Mutating a nanobody against an AlpA family phage regulatory protein

The target is an AlpA family phage regulatory protein from Alteromonas: MTHIPHLKILRKSEVAETLGISLSGVREKTVHGLLPPFISLGPKKIGYLSHEIQAVISALSVGQGDEEIRKLISELVGKRKQYSEAITQSLFRPVGAEL

The starting nanobody, numbered sequentially rather than by an antibody scheme, is: QVQLQESGGGLVQAGDSLRLSCAASGRTSDIAIMGWFRQAPGKEREFVAGIYRGISVTHYADFVKGRFTISRDNVKNTVYLQMNSLKPEDTAVYYCAASDDGVDSWSAEWFDYWGQGTQVTVSS

All structures and binding effects here are computed, and none has been tested experimentally.

What happens if the nanobody's CDR2 takes R53Y and G54D? Predicted affinity decreases sharply. Both original residues only brush target V31 and H32, with G54 also near G33 and R70. The mutations remove a positive charge and add a negative one, but the design has no reliable modeled pose to show which matters.

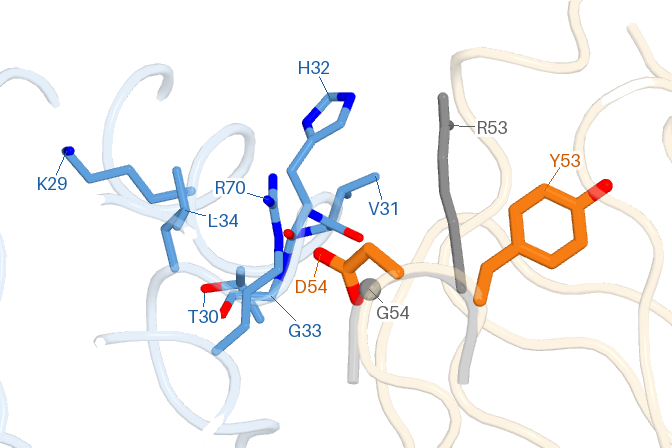
R53Y and G54D overlaid on the earlier pose near target V31, H32 and R70, with old side chains gray, new ones orange and target residues blue. Throughout, dashed lines are the polar contacts of just the one model drawn; the text goes by what most predictions agree on, which may be fewer bonds.

How about Y52G in CDR2 with D104Q in CDR3? This design is predicted to bind far worse. In the incumbent, still the starting nanobody, Y52 rests on target P37, while D104 makes a backbone hydrogen bond with target F38 and a salt bridge with R80. No pose is dependable, but glycine lacks the ring and glutamine the charge, so either loss could contribute.

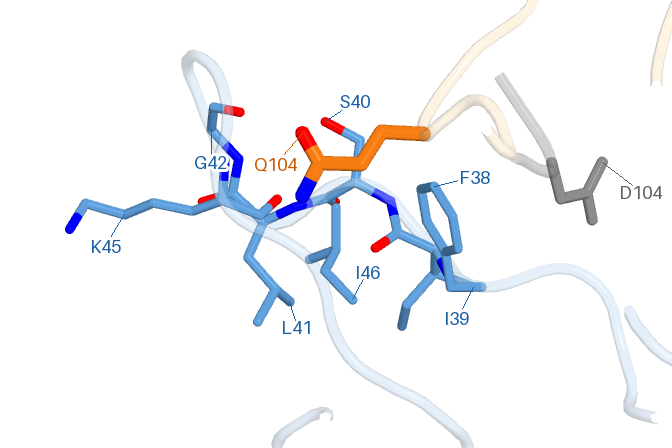
D104Q overlaid on the earlier pose near target F38 and S40.

What follows from A32I in CDR1 and G54F in CDR2? Predicted affinity decreases. I32 sits against target V31 as alanine did, and F54 turns a glancing contact into packing on V31 and H32. Binder D30 gains a salt bridge to target R27, but binder I55 and D101 lose target V77 and F38, respectively. The added bulk may shift neighboring contacts.

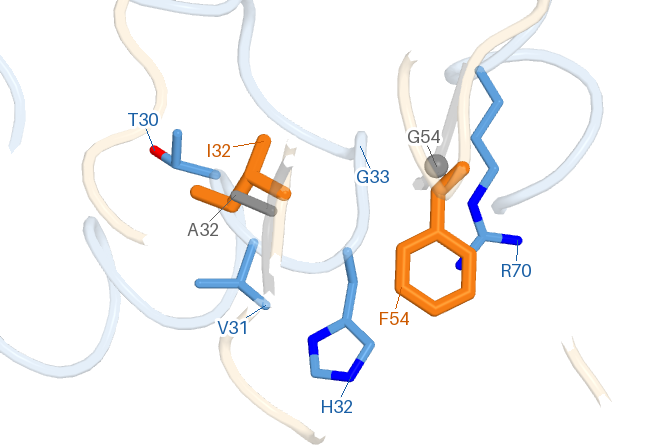
A32I and G54F beside target V31 and H32.

Suppose CDR1 takes D30Y and CDR3 takes G102V: what then? The design is predicted to bind worse. Y30 removes a negative charge near target E28 but only grazes R27. V102 keeps glycine's backbone hydrogen bond with target F38 and adds packing on T30, V31 and P37. Meanwhile binder A32 loses target V31, and binder I55 loses R70 and V77, which may outweigh those gains.

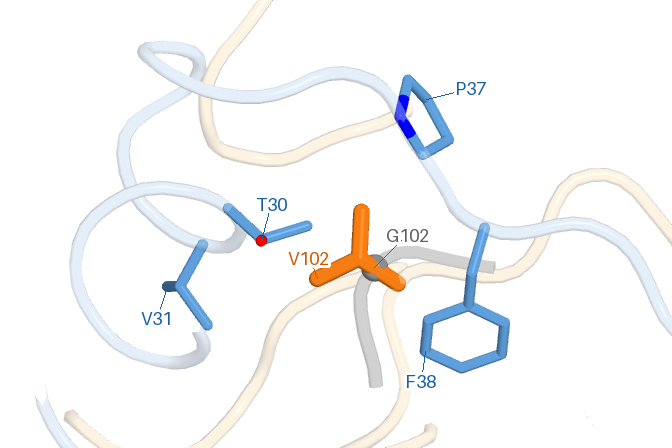
G102V among target T30, V31, P37 and F38.

Where do G54L in CDR2 and V103F in CDR3 lead? Predicted affinity decreases. Leucine presses against target H32 and R70, which glycine hardly reached, and F103 lies on target F38 as valine did. Binder D100 gains a salt bridge to target R27, but binder I55 loses V77 and binder W110 loses F38. Possibly the new ring competes with W110 for room.

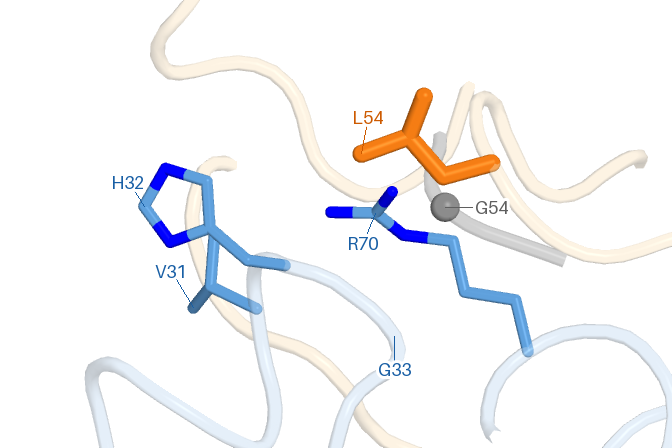
G54L beside target H32 and R70.

What do Y52T and I55Y do to CDR2? They bring a large decrease in predicted affinity. The incumbent's Y52 covers target P37, and its I55 nestles among target G33, P37, R70, I73 and V77. Threonine may be too short and tyrosine too large for these respective places, though no trustworthy pose confirms it.

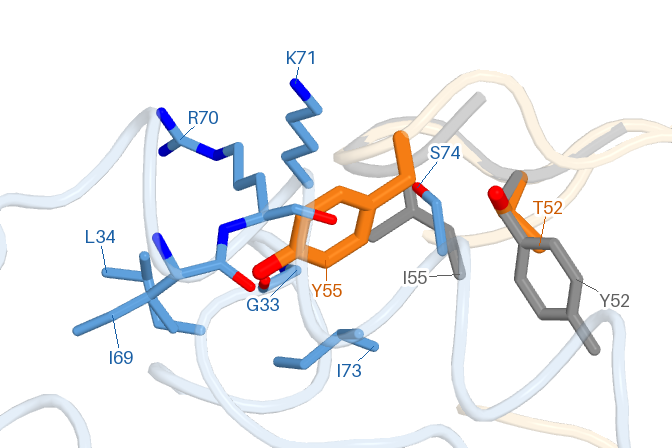
Y52T and I55Y overlaid on the earlier pose near target G33, R70 and I73.

And S29N with A32L, both in CDR1? The nanobody is predicted to bind much worse. S29 only skimmed target V31 and H32, while A32 lay against V31. Leucine may crowd a spot that suits alanine, consistent with the A32I design, but the new complex is too uncertain to explain the result.

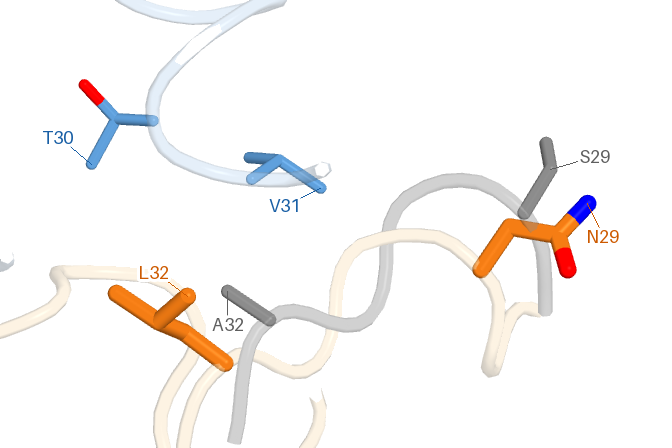
S29N and A32L with target T30 and V31.

What comes of G54N in CDR2 with D101E in CDR3? Predicted affinity increases greatly, and this design becomes the incumbent. Where glycine made little contact, N54 hydrogen bonds to the backbone of target V31 and leans on H32. E101 keeps the salt bridge to target R27 but leaves F38. Binder D100 also gains a bridge to R27, while binder I55 loses target V77. Both the polar contact and the paired acids are plausible contributors.

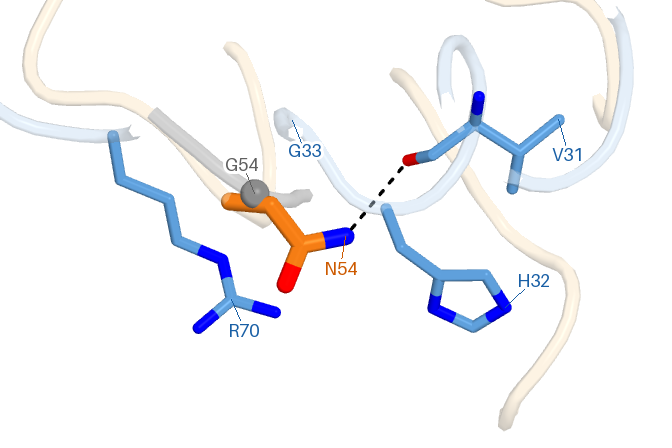
G54N beside target V31 and H32.

What if N54G restores the CDR2 glycine while CDR3 takes S105E? The result is predicted to bind worse than the incumbent. E105 hydrogen bonds to and packs against target S40, which serine scarcely met, and binder I55 regains target V77. However, G54 gives up the bond to target V31 and the packing on H32, suggesting that asparagine contributed to the preceding gain.

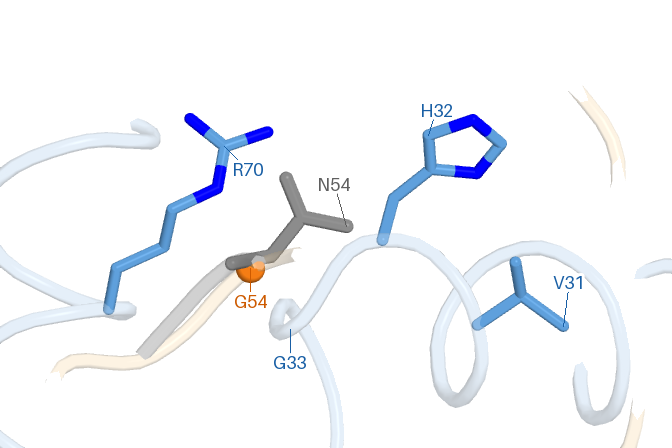
N54G near target V31, H32 and G33.

How does Y52R in CDR2 fare alongside D100Q in CDR3? Predicted affinity decreases steeply. The mutations remove the ring on target P37 and a charge paired with target R27, and no credible pose emerges. Every design replacing Y52 has ended this way, which suggests the tyrosine matters, although it never changes alone.

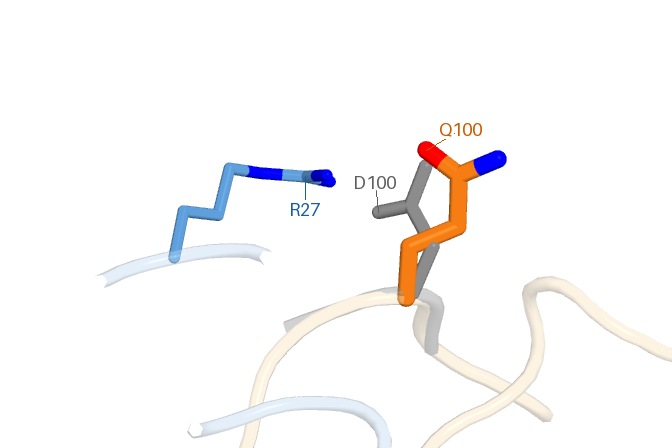
D100Q overlaid on the earlier pose near target R27.

What about D100E and G102A, both in CDR3? Predicted affinity is essentially unchanged, and the incumbent stays. E100 retains the salt bridge to target R27 but loses the backbone hydrogen bond. A102 preserves the backbone pairing with target F38 and reaches T30, while binder W110 picks up target K44. These small extensions appear to be tolerated.

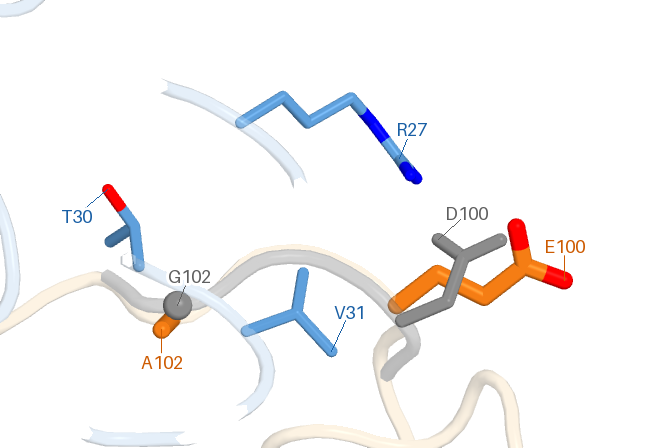
D100E and G102A near target R27 and T30.

Now take I55V in CDR2 and D100H in CDR3: which way does it go? The design is predicted to bind far worse. The shorter valine keeps target I73 and S74 but loses G33, P37 and R70. Histidine forfeits both the salt bridge and the hydrogen bond to target R27, merely brushing it and V31. Either weakened patch could account for the drop.

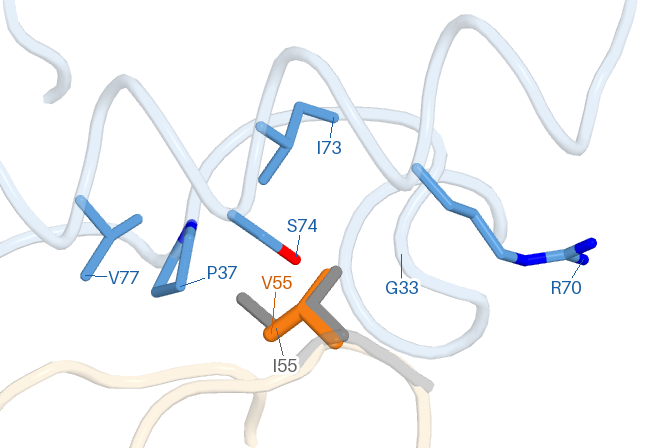
I55V among target G33, P37, R70, I73 and S74.

What is the effect of N54S in CDR2 with E109A in CDR3? Predicted binding stays about level, so neither is kept. Serine still rests on target H32 without asparagine's hydrogen bond to V31, and binder position 109 has no lasting target contact either way. That hydrogen bond may therefore be dispensable.

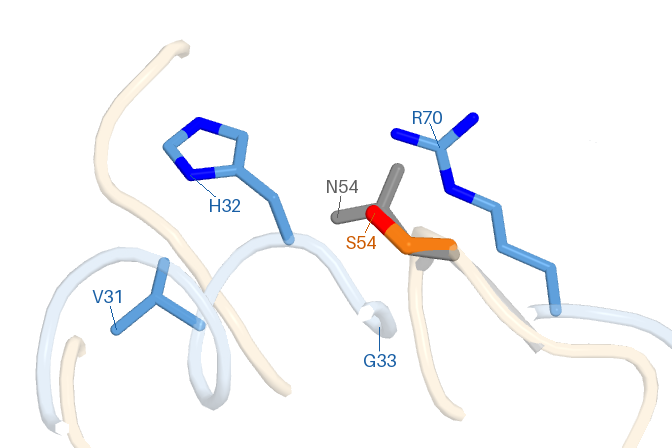
N54S beside target V31 and H32.

How do S29F in CDR1 and D100T in CDR3 turn out? This design is predicted to bind better, and both mutations are carried forward. F29 lays its ring against target H32, which serine hardly touched. T100 gives up the salt bridge to target R27 but keeps the backbone hydrogen bond, and binder E101 still supplies an acid. The gain could come from the added packing or from easing repulsion between adjacent acids.

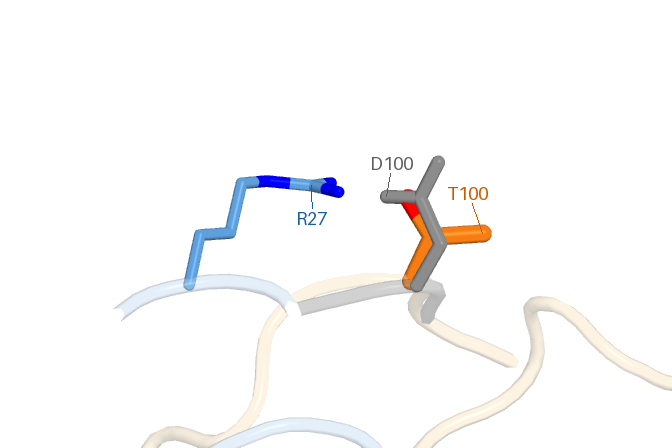
D100T beside target R27.

What happens with I33Q in CDR1 and D104Y in CDR3? Predicted affinity increases, making this the incumbent. Binder position 33 has no persistent target contact before or after. Y104 keeps the backbone bond with target F38 and trades the salt bridge to R80 for packing on V77 and R80, while binder E101 regains F38. A ring suits valine and arginine's long side chain, so tyrosine is the likelier cause, though Q33 could act indirectly.

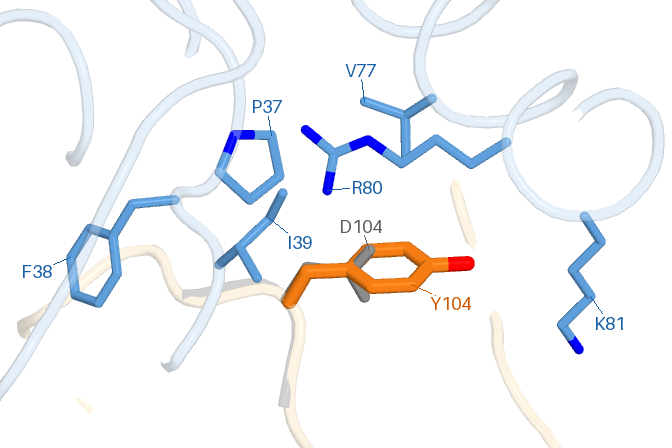
D104Y among target F38, V77 and R80.

And if CDR1 takes F29S while CDR2 takes N54M? Predicted affinity hardly moves, and the incumbent stands. S29 loses the ring's packing on target H32. M54 drops the hydrogen bond to target V31 but lies against H32 and R70. Either the changes offset each other or neither matters much.

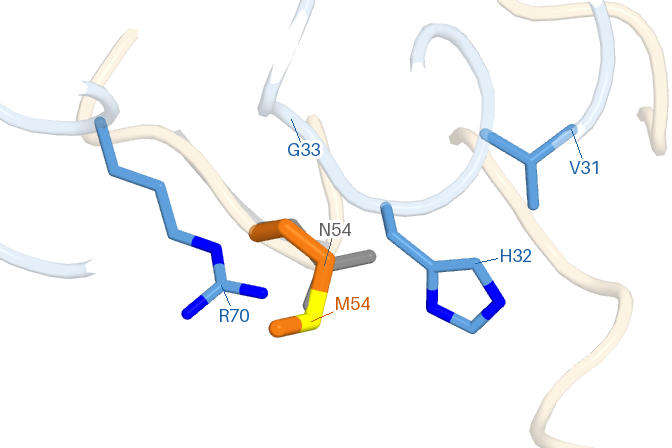
N54M near target V31, H32 and R70.

The best design overall carries S29F, I33Q, G54N, D100T, D101E and D104Y. It has a confidently modeled interface and is predicted to bind far better than the start: QVQLQESGGGLVQAGDSLRLSCAASGRTFDIAQMGWFRQAPGKEREFVAGIYRNISVTHYADFVKGRFTISRDNVKNTVYLQMNSLKPEDTAVYYCAASTEGVYSWSAEWFDYWGQGTQVTVSS

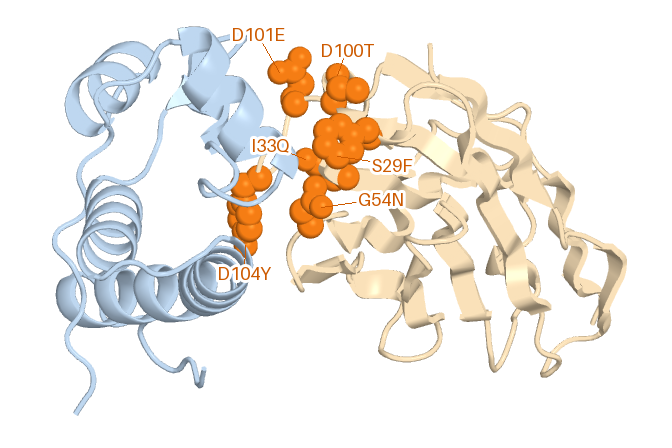
The final complex, with the target pale blue, the nanobody pale orange and the mutated side chains as orange spheres.

So what does this target want from a binder? In CDR2, the predictions favor tyrosine at 52 against target P37 and isoleucine at 55 among target G33, P37, R70 and I73. At binder position 54 they favor asparagine against target H32, with serine and methionine apparently comparable. Touching H32 is no guarantee, since designs with phenylalanine or leucine there are predicted to bind worse.

In CDR3, the predictions favor an acid at 101 for target R27, while 100 can be a neutral threonine. They favor glycine or alanine at 102 and tyrosine at 104, both positions pairing through the backbone with target F38, and the tyrosine also covering target V77 and R80. Binder V103 and W110 complete the nonpolar packing around F38. In CDR1, alanine at 32 suits target V31, and phenylalanine at 29 may help at target H32.

The predictions argue against replacing binder Y52 or I55, enlarging A32 or V103, or placing valine at 102, aspartate at 54, or histidine or glutamine at 100. Because the mutations come in pairs, each of these single-position preferences remains an inference.